Side-chain changes in a minibinder against a Fluviicola DUF4296 protein

The target was a DUF4296 domain-containing protein from Fluviicola.

Target sequence: MKIILFIALLVLTQSCHDGLEGLQKPDNLIPKTEMIDLMTDIYILEAHISNTYTTVNRYYKVMNASGRAYLKSKNITEKQYEDSYIYYNGTKEEFKFIIDKVQENLQKKSIEMQKKS

Starting binder: SLYEELKKKFRKIVREGIKAVKEAKSEKEALKIADKVLKKAQRLIDKYIELSKKASGENVLTDSQIQKFFIRLDFFKFKLGLIVQRVKEREN

Co-folded model of the target and the binder:
């Protein structure tokens, strides 16, 4: 058993060489561009709720309800979002690209708000 | 570089934290684990910000790089919240 487990771990490390960061692509993967837009909206929602609710339990209840409603409004299931997040987060370059683009989107929105003020 | 080290360590916390919360047997346990994991992630970011104050050249974390980790942290918080909801639904 212990030797079989060790060999299985070695095999897994070898199979990561082809750009898969140890994860299988989900059947219903959210395309990267749509994922960026969703994550930008979720970040803005998160920032608003975090400003109001400081404890994990209160934050969790409000953010969970609001975030789930947001995903539903986009016809994205929670499982689809969770599976897509796990996939992208397990990548090095794809997740970096997503985070960079979210940051760009947030910067653009900050500039737009500044001009209206 | 501190940026690459932080990315690697943060990704590890995310992967292990997701697994730990998924294995919780109740909503209460899941929330407790999620809180612990989020605090660990925050402490990691804080540690590297402190290290950056004593670094030079390409080892300094820029404000943009630091912001990207706060963005990562917020996505992790939402992801863990969805998992806690899943655990709660299994509990019934």
């Amino acid at each position: 058993m212990k030797i079989i487990l060790f060999i299985a771990l070695l095999v897994l490390t070898q199979s990561c060489h082809d750009g898969l960061e140890g994860l299988q692509k989900p059947d219903n993967l959210i395309p990267k561009t749509e994922m960026i837009d969703l994550m930008t909206d979720i970040y803005i929602l998160e920032a608003h709720i975090s400003n109001t609710y400081t404890t994990v339990n209160r934050y969790y209840k409000v953010m969970n309800a609001s975030g789930r409603a947001y995903l539903k409004s986009k016809n994205i299931t929670e499982k689809q979002y969770e599976d897509s997040y796990i996939y992208y987060n397990g990548t090095k370059e794809e997740f970096k690209f997503i985070i960079d683009k979210v940051q760009e989107n947030l910067q653009k929105k900050s500039i737009e708000m500044q001009k209206k003020s | 570089s501190l940026y690459e080290e932080l990315k690697k360590k943060f990704r590890k916390i995310v992967r292990e934290g997701i697994k730990a919360v998924k294995e919780a047997k109740s909503e209460k346990e899941a929330l407790k684990i999620a809180d612990k994991v989020l605090k660990k992630a925050q402490r990691l970011i804080d540690k590297y910000i402190e290290l950056s104050k004593k670094a030079s050249g390409e080892n300094v974390l820029t404000d943009s790089q630091i912001q990207k980790f706060f963005i990562r942290l917020d996505f992790f918080k939402f992801k863990l919240g969805l998992i806690v909801q899943r655990v709660k639904e299994r509990e019934n």

Every structure and every effect on binding described here came from computational prediction, and none was measured.

The first trial combined p.Asp35Phe and p.Gln67Ser in the binder. Asp35 had rested against target Val56, while Gln67 had packed against and hydrogen bonded to target Gln103. With both introduced, the predicted verdict for binding was impairment. Phe35 reached target Val56, Asn57 and Tyr60, and Ser67 kept only the hydrogen bond. Either change could have been responsible, and the starting design remained the baseline.

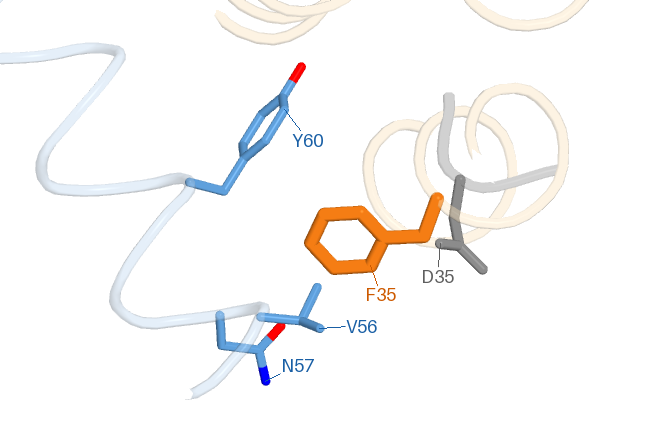
The p.Asp35Phe change, with the old side chain gray, the new one orange, and target Val56, Asn57 and Tyr60 blue. The close-ups each come from a single predicted structure, whose polar contacts are dashed; the description keeps to bonds found in a majority of the models.

Trial 2, p.Glu89Leu, replaced a glutamate that grazed target Arg68. Under this variant, the modelled interaction was disfavoured. Leu89 found no stable partner, and a weak attraction to the arginine may have been lost.

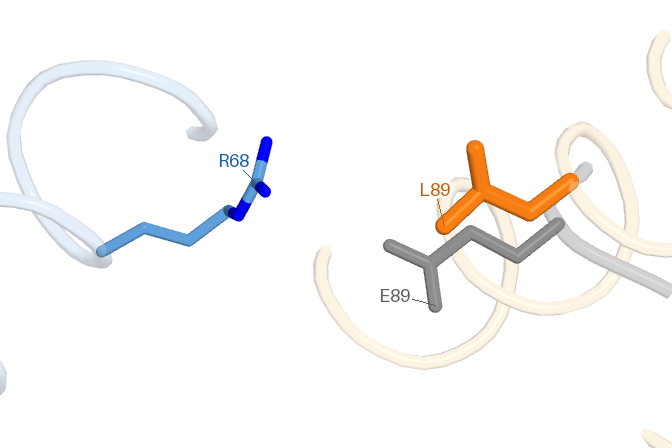
The p.Glu89Leu change beside target Arg68.

Trial 3 examined p.Asp74Pro in the binder's third helix, where aspartate lay against target Tyr43 and the similarly charged Glu46. The predicted call was little effect on binding, so the baseline stood. Proline touched both residues, while binder Val84 lost target Tyr60. Relief of repulsion perhaps offset proline's cost to the helix.

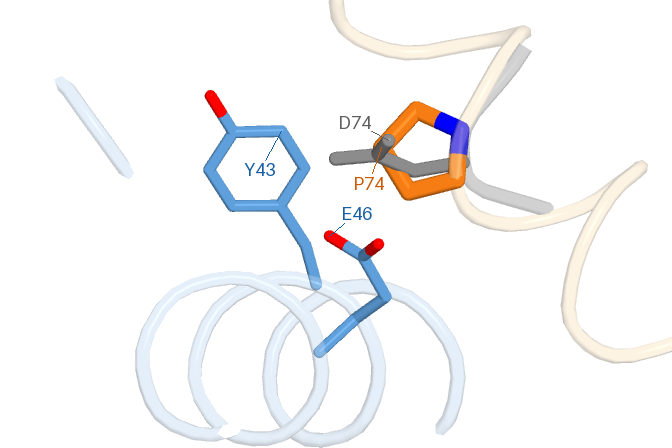
The p.Asp74Pro change with target Tyr43 and Glu46.

Trial 4 paired p.Leu31Tyr with p.Phe78Val. Leu31 had touched target Tyr60, and Phe78 had sat among target Ile42, Met63, Gly67, Leu71 and Tyr81. The variant was expected to bind far less tightly than the baseline. It could not be placed reliably on the target. Underfilling that hydrophobic pocket was a plausible cause, although neither change was isolated.

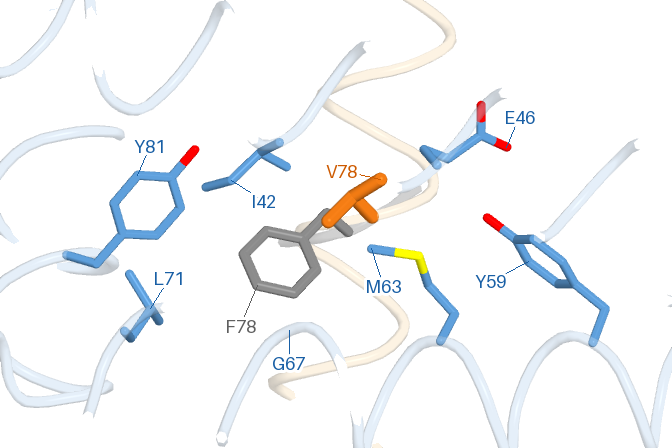
The p.Phe78Val change among target Ile42, Met63, Leu71 and Tyr81.

Trial 5 altered only that pocket residue, with p.Phe78Leu. This seemed to leave the computed affinity lower. Leucine still met target Ile42 and Met63 but fell short of Gly67, Leu71 and Tyr81, suggesting that the pocket needed the ring's bulk as well as its hydrophobicity.

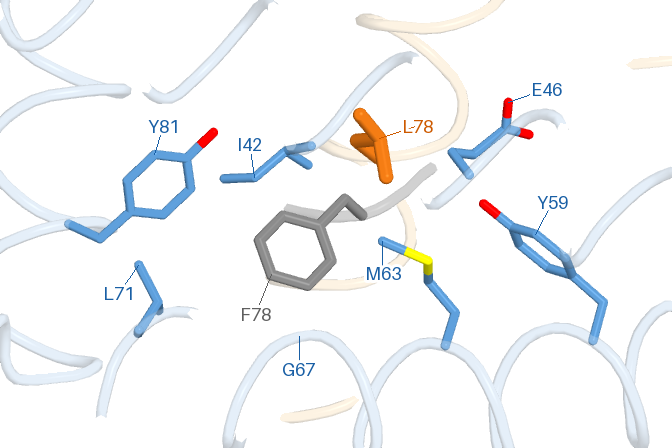
The p.Phe78Leu change among target Ile42, Met63, Leu71 and Tyr81.

Trial 6 joined p.Lys68Tyr and p.Gln85Glu. Lys68 had formed a salt bridge with target Asp100 and lain along Ile99 and Gln103. Binder Gln85 had hydrogen bonded to target Tyr60 and Asn64 and touched Arg68. Per the model, the pair probably lowered affinity. No dependable bound arrangement emerged, so the lost salt bridge was only one possible explanation.

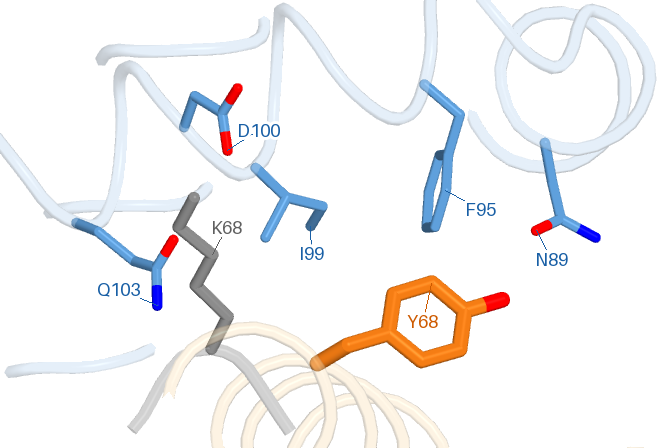
The p.Lys68Tyr change with target Ile99, Asp100 and Gln103.

Trial 7 made p.Lys8Asp in the first helix, where lysine had no lasting target contact. Once it was introduced, the computed verdict for binding was improvement. Asp8 formed a salt bridge with target Lys92, so complementary charge likely explained the gain. This variant became the baseline.

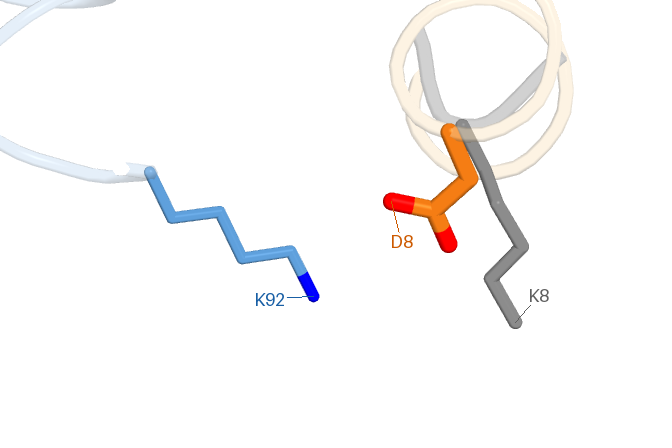
The p.Lys8Asp change beside target Lys92.

Trial 8 combined p.Lys68Arg, at the bridge to target Asp100, with p.Gly81Ser, where glycine skimmed target Tyr60 and Asn64. Under this variant, interaction was predicted to be disfavoured. Arg68 kept the bridge and hydrogen bonded to target Gln103, while Ser81 pressed against target Tyr60. These contacts did not explain the decline.

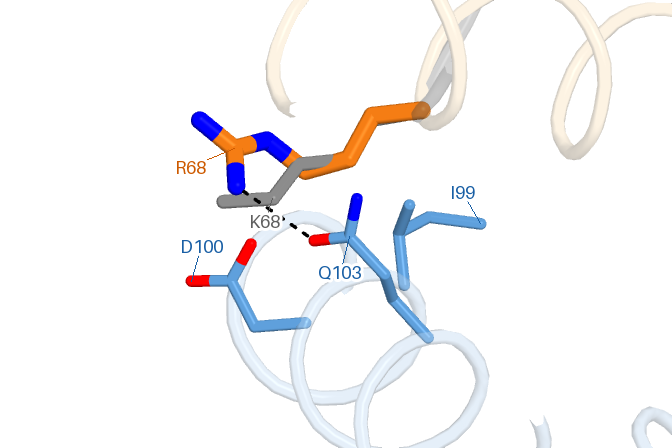
The p.Lys68Arg change with target Ile99, Asp100 and Gln103.

Trial 9 looked at p.Arg86Glu, reversing a charge that had paired with target Glu82. The predicted call was essentially unchanged binding, and the change was not kept. Glu86 now sat near a like charge, which suggested that this bridge had contributed little.

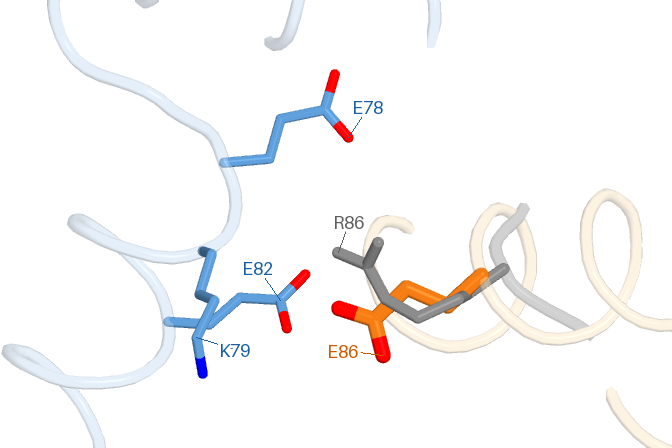
The p.Arg86Glu change with target Glu78, Lys79 and Glu82.

Trial 10 made p.Tyr3Phe and p.Glu27Pro. Tyr3 had brushed target Lys96, and Glu27 had no regular partner. The variant was expected to bind about as well as the baseline, which stayed. Neither new residue engaged the target, consistent with peripheral positions, although binder Gln85 lost its hydrogen bond to target Asn64.

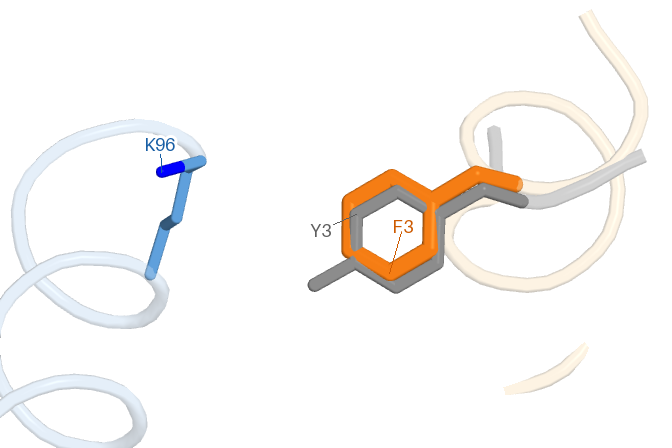
The p.Tyr3Phe change beside target Lys96.

Trial 11 coupled p.Arg11Tyr with p.Lys68Asn. Arg11 had touched target Gly90 near the positive Lys92, and binder Lys68 had bridged to target Asp100. Together they appeared to leave predicted affinity far lower. Tyr11 lay against target Asn89 and Gly90, while Asn68 made only a hydrogen bond to target Asp100. Losing lysine's charge and reach may have mattered, but the tyrosine's share was unknown.

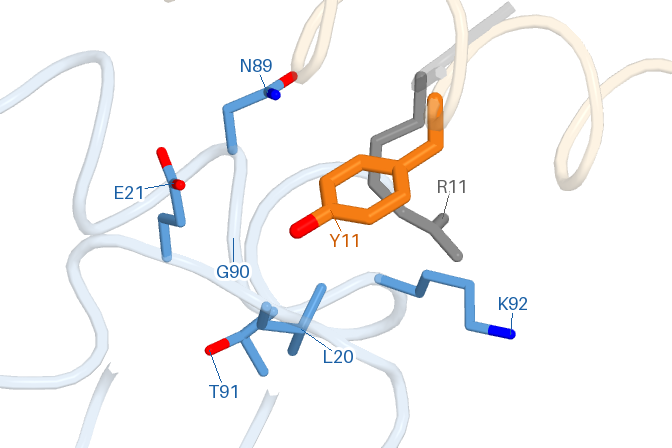
The p.Arg11Tyr change with target Asn89, Gly90 and Lys92.

Trial 12, p.Gly81Lys, replaced the glycine lying close to target Tyr60 and Asn64. According to the model, it lowered affinity sharply. Lys81 met target Tyr59 and Tyr60, and binder Leu82 lost target Arg68. A side chain here probably crowded the helices, as serine might also have done.

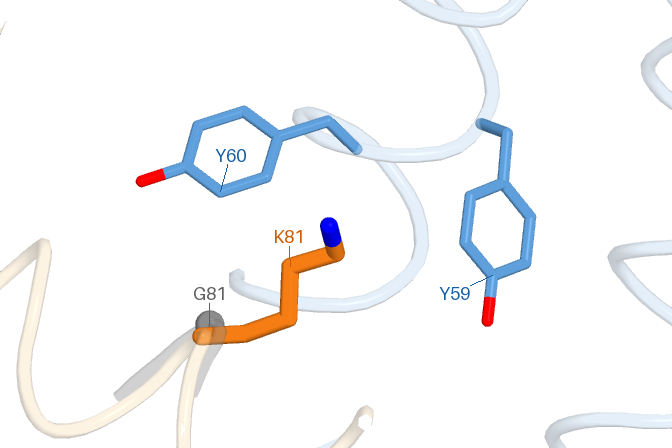
The p.Gly81Lys change with target Tyr59 and Tyr60.

Trial 13 tested p.Arg72Glu, where arginine had lain across target Phe95 and Ile99. With it introduced, the modelled verdict for binding was impairment. Glutamate kept those contacts, and binder Lys79 gained a hydrogen bond to the backbone of target Glu82, so the contacts offered no clear reason.

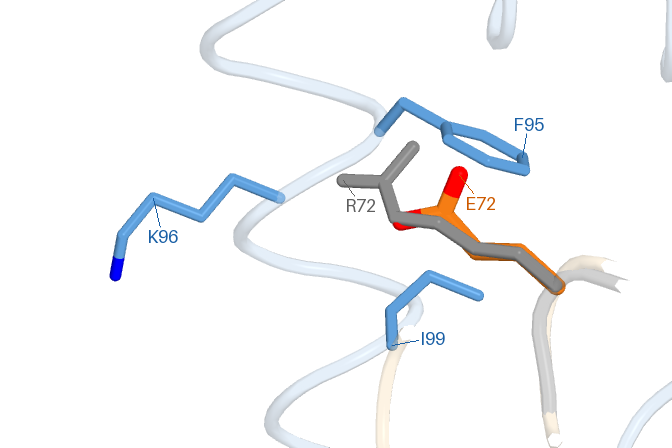
The p.Arg72Glu change with target Phe95, Lys96 and Ile99.

Trial 14 placed p.Ala34Met in the second helix, where alanine made no consistent target contact. Under this variant, the predicted interaction was favoured, and it became the baseline. Met34 reached target Val56 and Tyr59, probably covering hydrophobic surface that alanine could not. Binder Arg11 also gained a hydrogen bond to the backbone of target Asn89, and binder Glu27 one to target Tyr60.

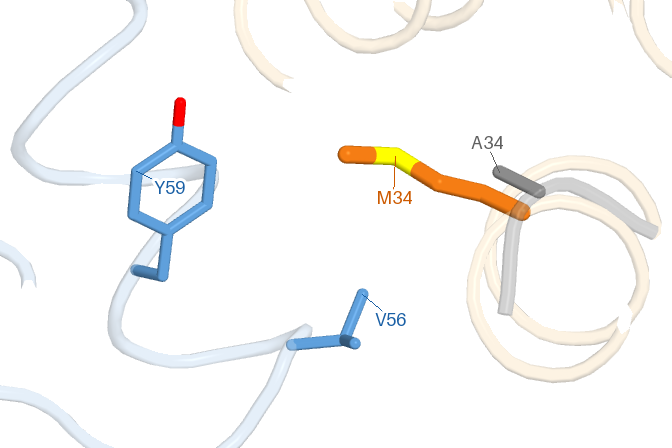
The p.Ala34Met change with target Val56 and Tyr59.

Trial 15 examined p.Ile83Pro, at a residue in glancing contact with target Glu82. The computed call was no real effect on binding, and the baseline was retained. Proline stayed equally marginal. Small contact gains and losses elsewhere may have cancelled out.

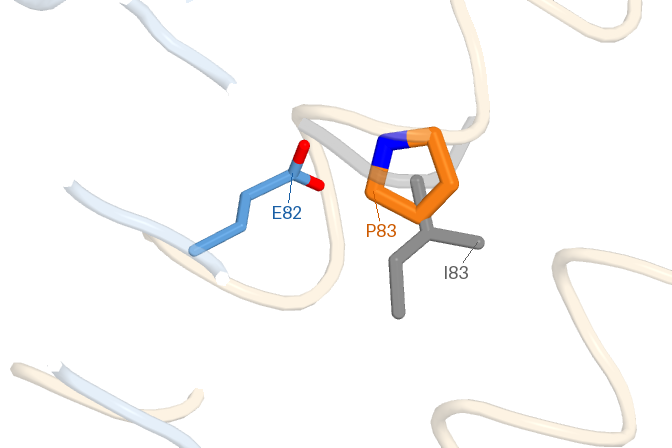
The p.Ile83Pro change beside target Glu82.

Trial 16, p.Phe75Leu, replaced a ring lodged among target Met39, Ile42, Tyr43, Ile99 and Val102. The variant was expected to bind more tightly than the baseline and was carried forward. Leu75 touched only target Met39 and Ile42, while binder Ile71 exchanged target Ile99 for Val102. The smaller residue perhaps let the helix settle better, though the contacts alone did not show why.

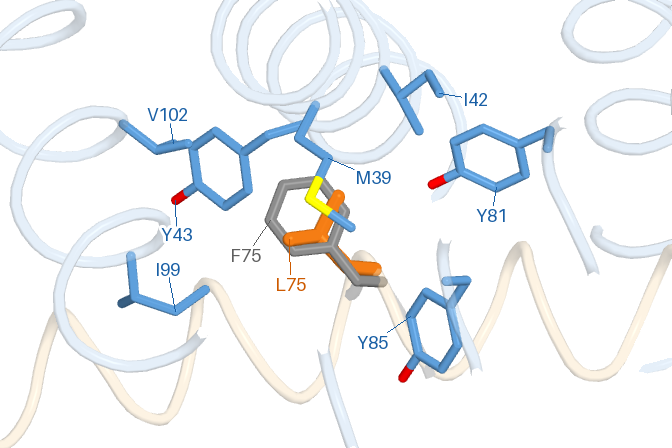
The p.Phe75Leu change among target Met39, Ile42, Tyr43 and Val102.

Trial 17 combined p.Asp74Gly and p.Phe76Trp. Asp74 had lain against target Tyr43 and Glu46, and Phe76 had grazed target Tyr85. The pair seemed to leave modelled affinity higher, and both were kept. Each new residue touched the target only lightly, but binder Lys7, Ile71 and Leu75 gained packing against target Lys92, Ile99 and Tyr43, respectively. Removing repulsion from target Glu46 without proline's strain may have helped, although neither change could be credited alone.

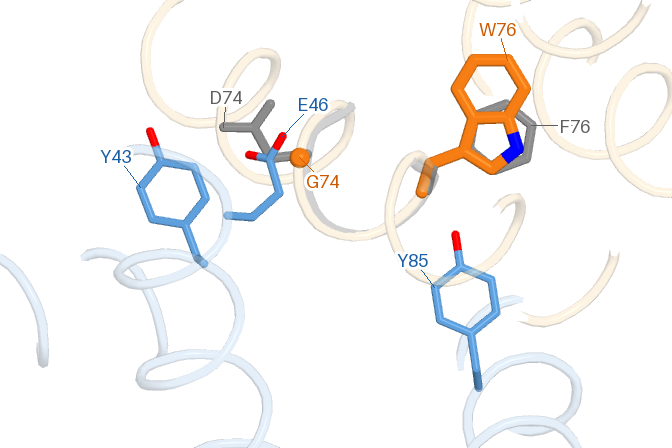
The p.Asp74Gly and p.Phe76Trp changes with target Tyr43, Glu46 and Tyr85.

Trial 18, p.Phe78Gly, removed the ring seated among target Ile42, Met63, Gly67, Leu71 and Tyr81. Per the model, this probably reduced affinity. Gly78 made a backbone hydrogen bond to target Tyr59, and contacts shifted elsewhere, with binder Glu4, Lys7 and Asp8 all losing target Lys92. Emptying the pocket likely let the binder slip.

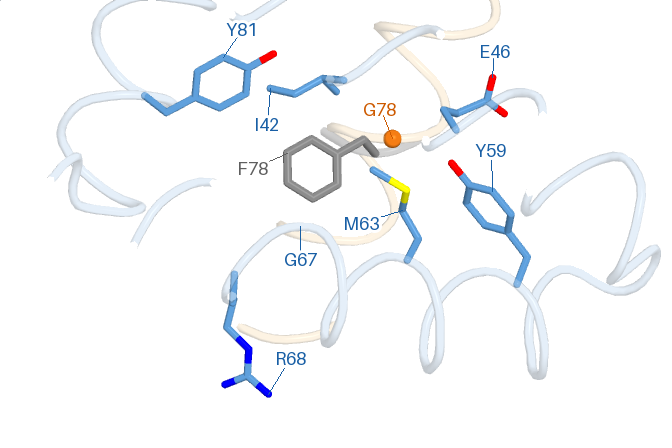
The p.Phe78Gly change among target Ile42, Tyr59, Met63 and Tyr81.

The best design was that of trial 17, carrying p.Lys8Asp, p.Ala34Met, p.Asp74Gly, p.Phe75Leu and p.Phe76Trp. It was predicted to bind far better than the start, with a confidently modelled interface.

Final binder: SLYEELKDKFRKIVREGIKAVKEAKSEKEALKIMDKVLKKAQRLIDKYIELSKKASGENVLTDSQIQKFFIRLGLWKFKLGLIVQRVKEREN

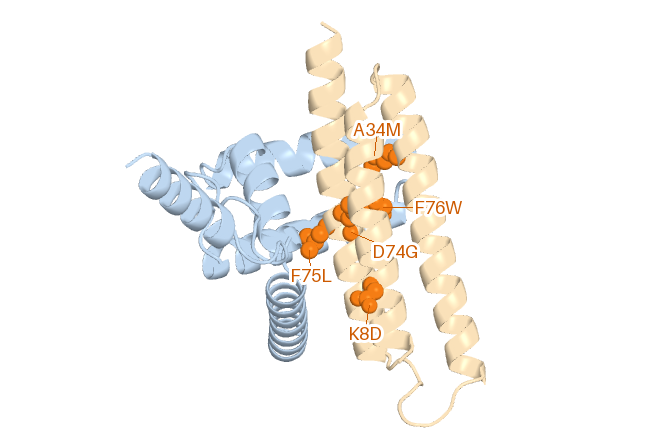
The final complex, with the target pale blue, the binder pale orange, and side chains differing from the start as orange spheres.

Overall, the predictions favoured a hydrophobic face on the binder's third helix: Phe78 filling the pocket around target Met63 and Tyr81, the smaller Leu75 against target Met39 and Ile42, and Ile71 beside target Ile99. Around it, they favoured methionine at binder position 34 against target Val56 and Tyr59, and an acid at position 8 facing target Lys92. Lysine at position 68 near target Asp100, and glycine at 74 with tryptophan at 76, were supported only by paired changes. The predictions argued against shrinking binder Phe78, putting a long side chain at Gly81, reversing the charge of Arg72, or replacing Glu89 with leucine.